How does a protein grip a surface that is partly greasy and partly charged? Our target, a helix-turn-helix domain-containing protein from Bacillota, presents aromatic and methionine side chains beside basic residues and exposed backbone. A binder has to cover the nonpolar parts without stranding the polar ones.

Here is the target: MSYFGTIYADTELPSRAKAVYMYLRDRSDAEGKCWPGIKTIASDMKLSRSTVKRALHDLEQHGYLKKASRHRPNGSSTSNLYTVK

And here is our starting nanobody: QVQLQESGGGLVQPGGSLRLSCAASGRFSSTADYSWFRQAPGKEREFVAVAFWIGGFTFYADSVQGRFTVSRDDAKNTVYLQMNSLKPEDTAVYYCAIQEDVSPHSSVFYWGQGTQVTVSA

Numbering runs sequentially along each chain, rather than by an antibody scheme. Every structure and change in binding here is a computer prediction, not an experimental observation. Each design makes two swaps in the nanobody and is compared with the best design so far.

## Positions 35 and 104

We begin with S35D and P104I, which together are predicted to be neutral. In CDR1, aspartate adds a hydrogen bond to the target's Y8, while in CDR3, position 104 loses its backbone hydrogen bond to the target's R16. Gain and loss may cancel, and we keep the starting design.

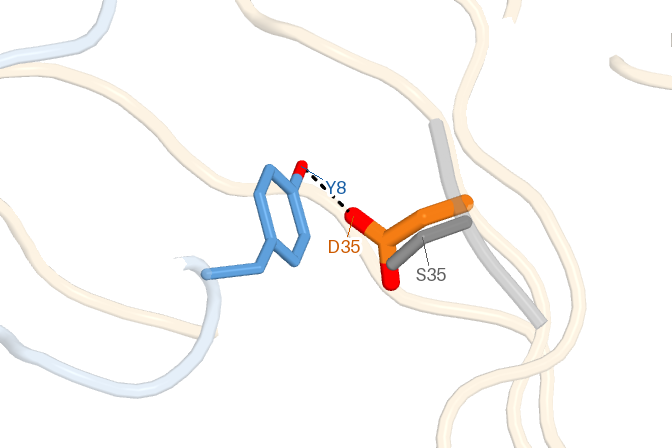
S35D beside the target's Y8, with the old side chain gray, the new one orange and target residues blue. The close-ups each come from a single predicted structure, whose polar contacts are dashed; only those that persist from model to model count as bonds in the text.

## Positions 35 and 57

S35L with F57I ranks worse. Leucine only grazes the target's Y8, and in CDR2, position 57 trades the target's M45 for M22. The binder shifts, and its framework F47 leaves the target's F4 and G5, so the added grease may simply fit poorly.

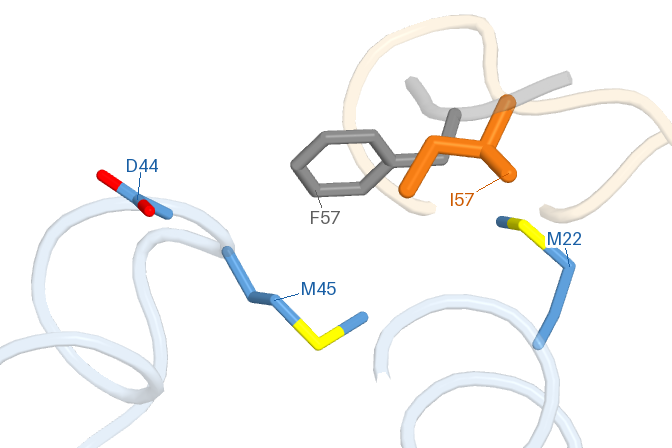
F57I with the target's M22, D44 and M45.

## Positions 52 and 106

The calculation disfavors F52I with S106H. The binder's F52, in CDR2, had nestled among the target's Y8, K18, A19 and M22, whereas its S106 was peripheral. The variant cannot be placed reliably, and we can only suspect the missing ring.

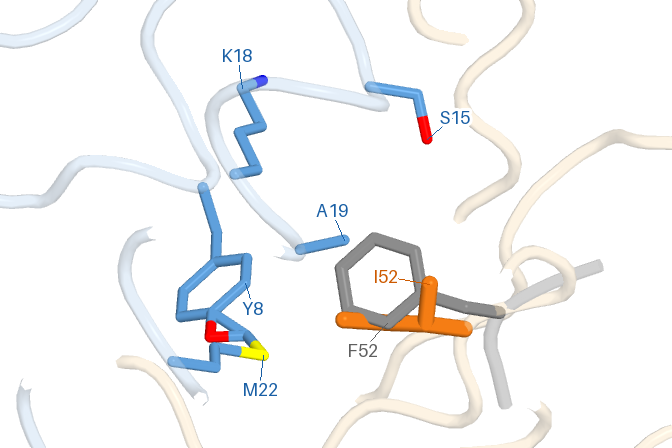
F52I among the target's Y8, K18, A19 and M22.

## Positions 106 and 109

S106A and F109I, both in CDR3, are predicted to be beneficial. Alanine skims the target's T11 to P14 loop as serine did, and isoleucine gives up the phenylalanine's contacts with the target's Y8 and A9. The contacts don't explain the gain, but both swaps go forward.

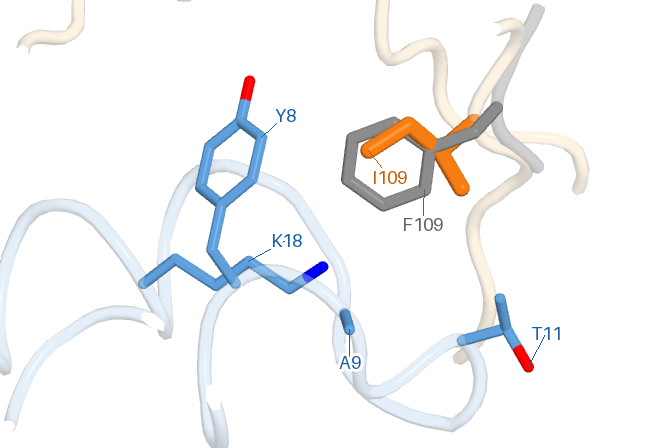
F109I near the target's Y8, A9 and T11.

## Positions 52 and 99

F52Q with Q99M ranks far worse, and no dependable binding mode emerges. The pair removes both the ring against the target's K18, A19 and M22 and a CDR3 hydrogen bond to K18. Glutamine is plausibly too polar for that patch.

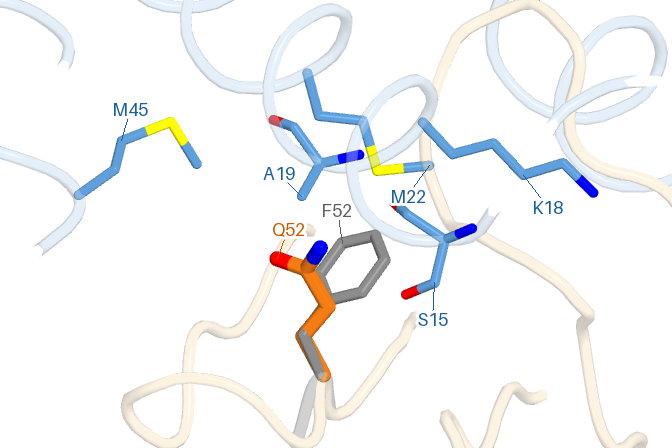
F52Q, laid onto the earlier pose, near the target's K18, A19 and M22.

## Positions 101 and 109

D101E with I109T is predicted to be deleterious. In CDR3, glutamate keeps aspartate's contacts with the target's P14 and S15 backbone, while neither residue at 109 engages steadily. The pose moves, and the binder's S107 loses its bond to the target's L13 backbone, perhaps because the longer acid displaces the loop.

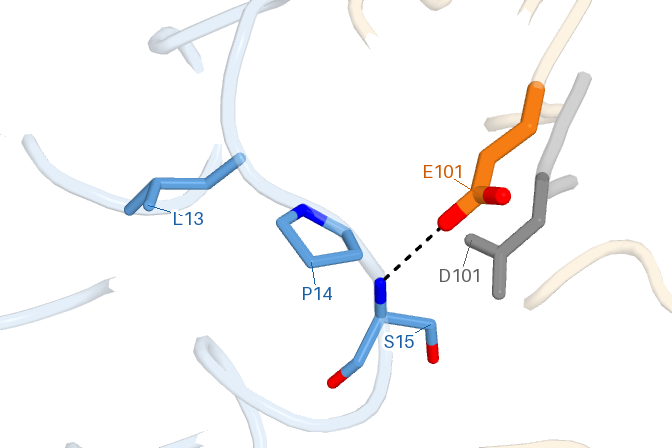
D101E beside the target's L13, P14 and S15.

## Positions 35 and 52

S35E with F52L ranks worse. Glutamate merely brushes the target's Y8. Leucine still reaches the target's A19 but lets go of K18 and M22, suggesting that it cannot span what a flat ring covers.

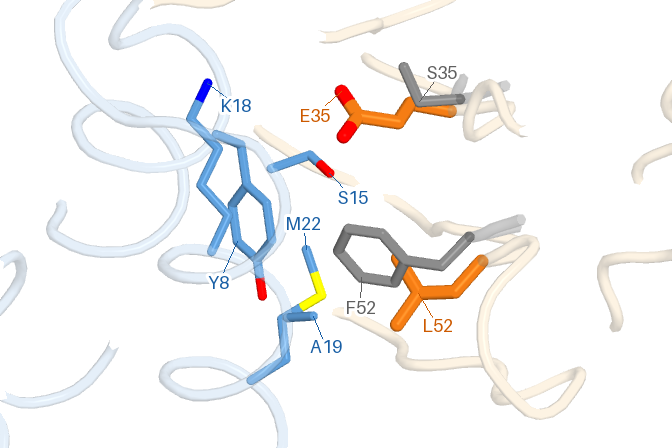
F52L and S35E with the target's Y8, K18, A19 and M22.

## Positions 52 and 59

F52L with F59E is strongly disfavored, and its placement is uncertain. The binder's F59, in CDR2, had rested against the target's M22, Y23 and D26. Both rings around M22 are now gone, and an acid near D26 could add repulsion.

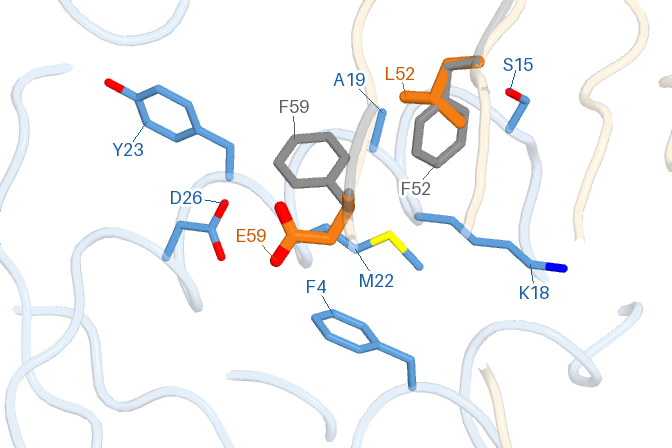
F59E and F52L, laid onto the earlier pose, near the target's M22, Y23 and D26.

## Positions 57 and 101

F57K with D101Y ranks far worse. Lysine keeps contact with the target's M45 and adds a hydrogen bond to the D44 backbone. Tyrosine, though, loses aspartate's bond to the target's S15 backbone, and the binder's S107 again releases the target's L13. Disturbing this polar network may outweigh the new bond.

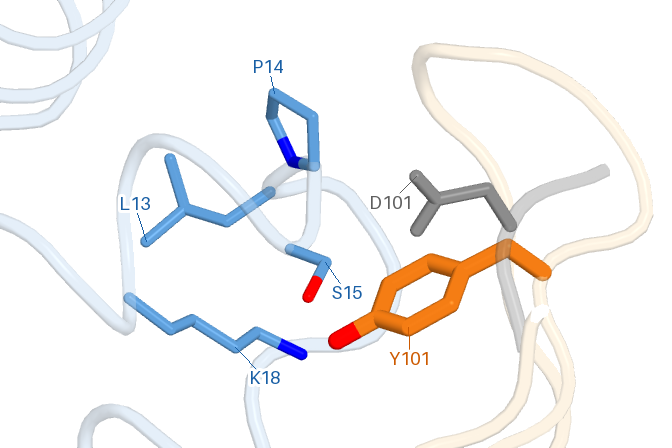
D101Y with the target's P14, S15 and K18.

## Positions 50 and 105

The calculation favors V50I with H105S. In CDR2, the larger isoleucine contacts the target's Y8 where valine met M22. In CDR3, serine stays peripheral and no longer approaches the target's D58. The binder resettles, bringing its F52 against the target's Y8 and its I54 against A19. Better nonpolar packing may be the reason, and we keep both swaps.

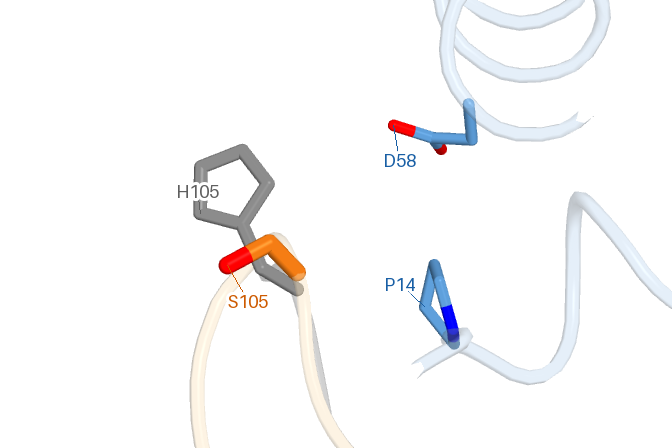
H105S near the target's P14 and D58.

## Positions 99 and 107

Q99L with S107T ranks far worse. Leucine lies against the target's K18 but cannot make glutamine's hydrogen bonds to it or to the Y8 backbone. Threonine keeps serine's bonds to the target's T11 and L13 backbone, yet also loses K18. That lysine is left without either polar partner, a likely cost.

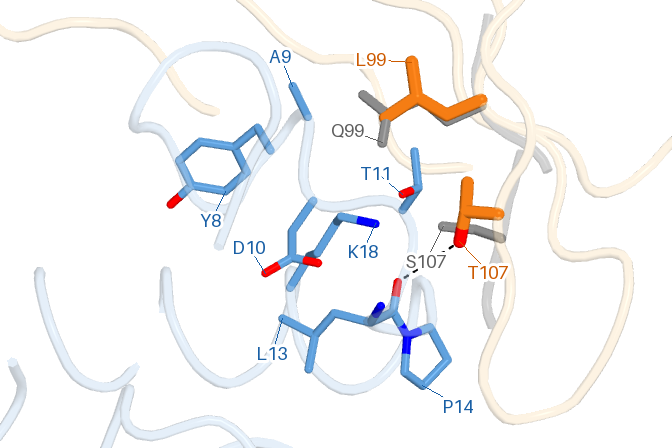
S107T and Q99L with the target's Y8, T11, L13 and K18.

## Positions 99 and 105

Q99L with S105H is predicted to be deleterious. Leucine exchanges glutamine's hydrogen bonds for contact with the target's Y8, and the restored histidine edges toward the target's R16 and D58. The drop is smaller than before, hinting that S107T carries its own penalty.

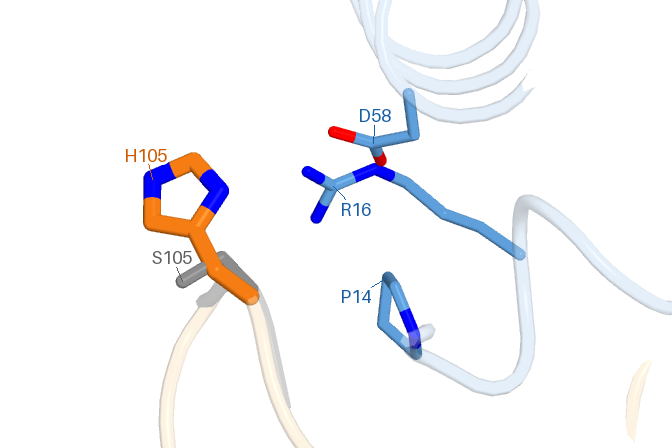
S105H near the target's P14, R16 and D58.

## Positions 52 and 58

F52I with T58I is strongly disfavored. Of the ring's contacts, isoleucine retains only the target's K18, losing Y8, A19 and M22. Its CDR2 neighbor at 58 loses a faint touch on M22, and the pose shifts. Again, a branched chain seems a poor substitute for the ring.

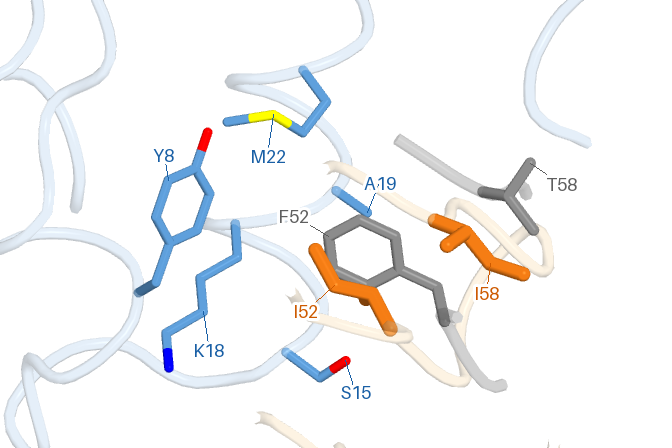
F52I and T58I with the target's Y8, K18, A19 and M22.

## Positions 58 and 59

T58H with F59Y ranks worse. Histidine grazes the target's M22 as threonine did, and tyrosine keeps phenylalanine's contacts with Y8 and M22. These unchanged contacts offer no explanation.

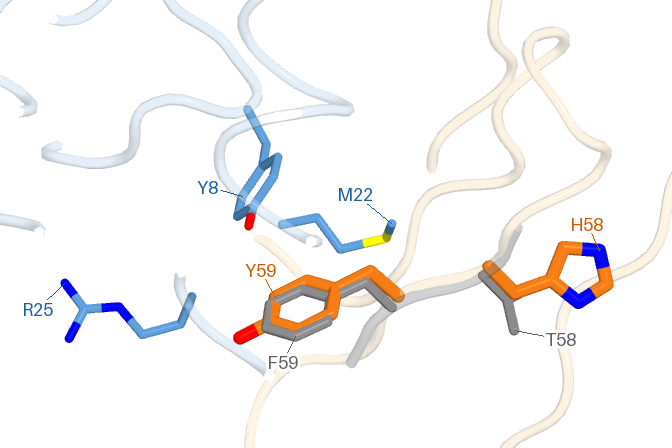
F59Y and T58H near the target's Y8, M22 and R25.

## Positions 50 and 52

I50R with F52Y is predicted to be strongly deleterious, with no trustworthy pose. Both original residues lay against the target's Y8. Putting a charge and a hydroxyl into this greasy center, close to the target's K18, is probably costly.

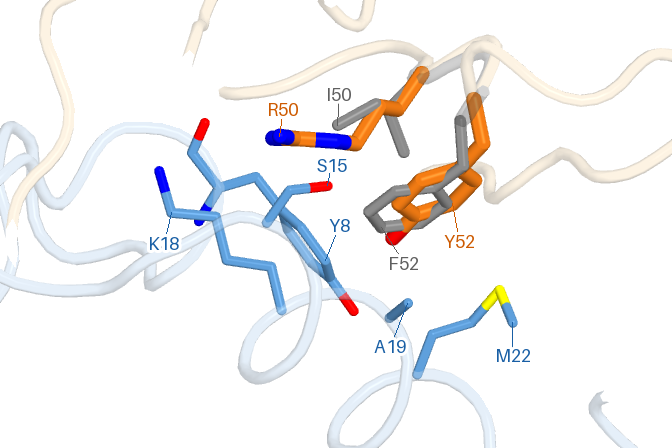
F52Y and I50R, laid onto the earlier pose, near the target's Y8, K18 and M22.

## Positions 57 and 99

F57M with Q99L ranks better. Methionine keeps the target's M45 while releasing M22. Leucine gives up glutamine's hydrogen bonds but meets both Y8 and K18 of the target, and as the pose adjusts, the binder's S35 gains a hydrogen bond to Y8. Since Q99L also appeared in disfavored designs, its value may depend on its partner. Both swaps join the best design so far.

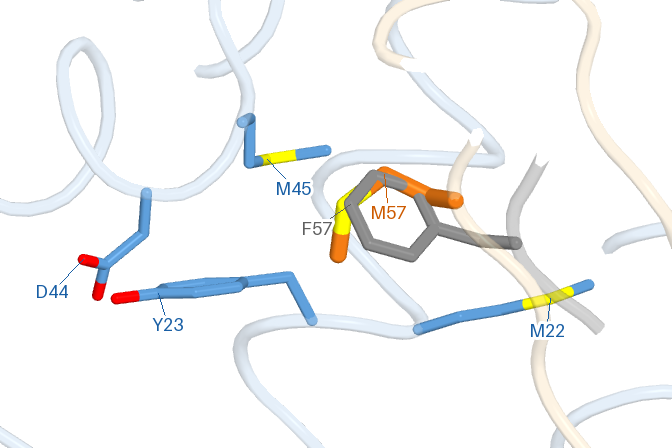
F57M with the target's M22, Y23 and M45.

## Positions 52 and 55

The calculation disfavors F52Y with G55S. Tyrosine leaves the target's K18, A19 and M22 for R16, L47 and a hydrogen bond to the M45 backbone. Serine, in CDR2, loses glycine's light touch on the target's M45 and K46. The shifted binder gains a salt bridge from its D33 to the target's R16, apparently too little compensation.

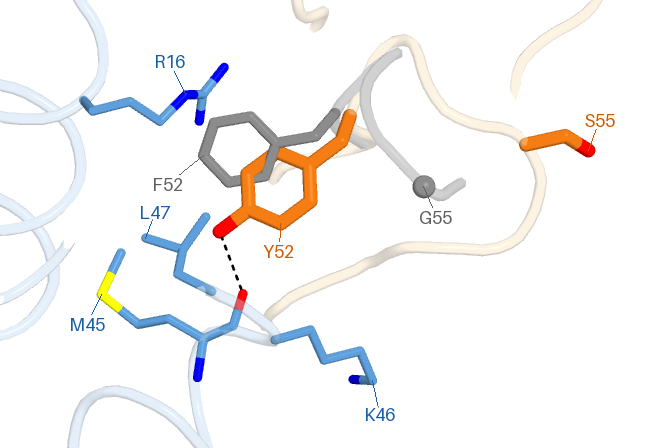
F52Y and G55S, with the old binder laid onto the new pose, near the target's R16, M45 and L47.

## Positions 55 and 59

G55R with F59Y ranks far worse. Arginine lies against the target's K46, bringing like charges together. Tyrosine holds the target's F4 and M22 but loses Y23 and D26, and the binder's S35 lets go of the target's Y8. Either swap could be responsible.

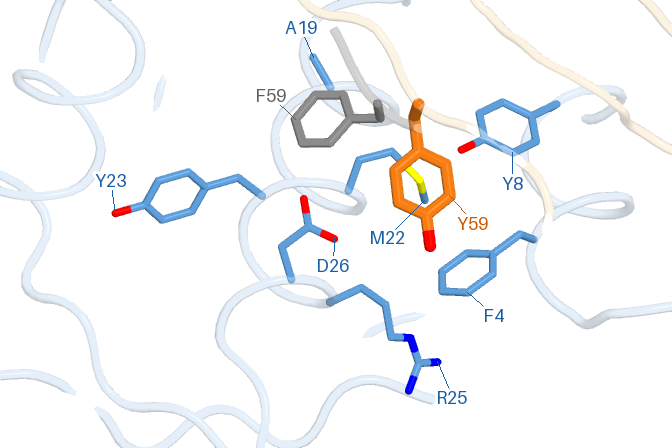
F59Y among the target's F4, M22, Y23 and D26.

## Positions 54 and 107

I54L with S107T is predicted to be strongly deleterious. In CDR2, leucine preserves contact with the target's R16 and L47. Threonine once more holds the target's loop backbone but loses the bond to K18, perhaps because its methyl group reorients the hydroxyl.

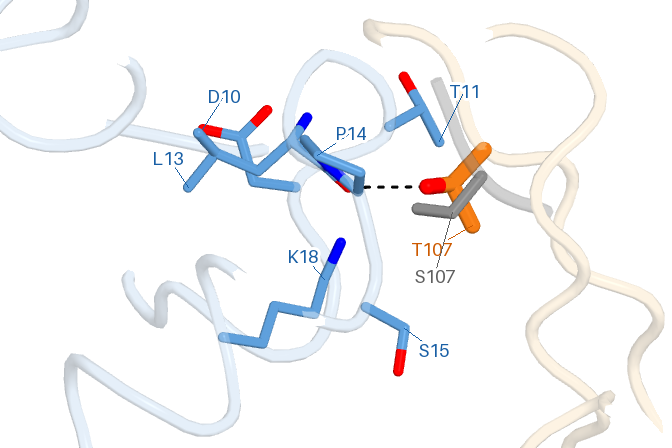
S107T with the target's T11, L13 and K18.

## What this target wants

The best design overall carries V50I, F57M, Q99L, H105S, S106A and F109I. It ranks far better than the start, with a confidently predicted interface.

Here is its sequence: QVQLQESGGGLVQPGGSLRLSCAASGRFSSTADYSWFRQAPGKEREFVAIAFWIGGMTFYADSVQGRFTVSRDDAKNTVYLQMNSLKPEDTAVYYCAILEDVSPSASVIYWGQGTQVTVSA

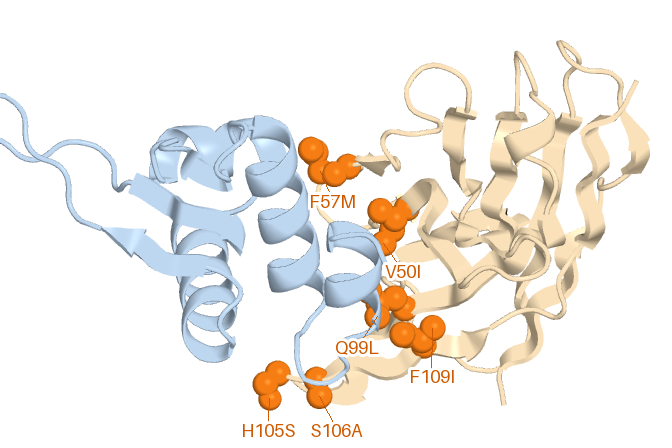
The final complex, with the target pale blue, the binder pale orange and the changed side chains as orange spheres.

The predictions favor a nonpolar center with a precise polar rim, although paired swaps leave individual credit uncertain. The binder's F52 covers the target's K18, A19 and M22, and its F59 covers F4, M22, Y23 and D26. Every design replacing either phenylalanine ranks worse, even with tyrosine. Around the target's Y8, the calculation favors the binder's aliphatic I50, L99 and I109, alongside a small S35 and the framework aromatics F37 and W111. The binder's I54 and M57 extend that cover to the target's L47 and M45.

At the rim, the predictions favor short polar side chains: the binder's D33 and D101 for the target's S15, and its S107 for K18 and the neighboring loop backbone. Small residues suit binder positions 55, 105 and 106. What they suggest avoiding is charge in the greasy center, extra bulk at 101 or 107, and any trade of the ring at 52 for new polar contacts.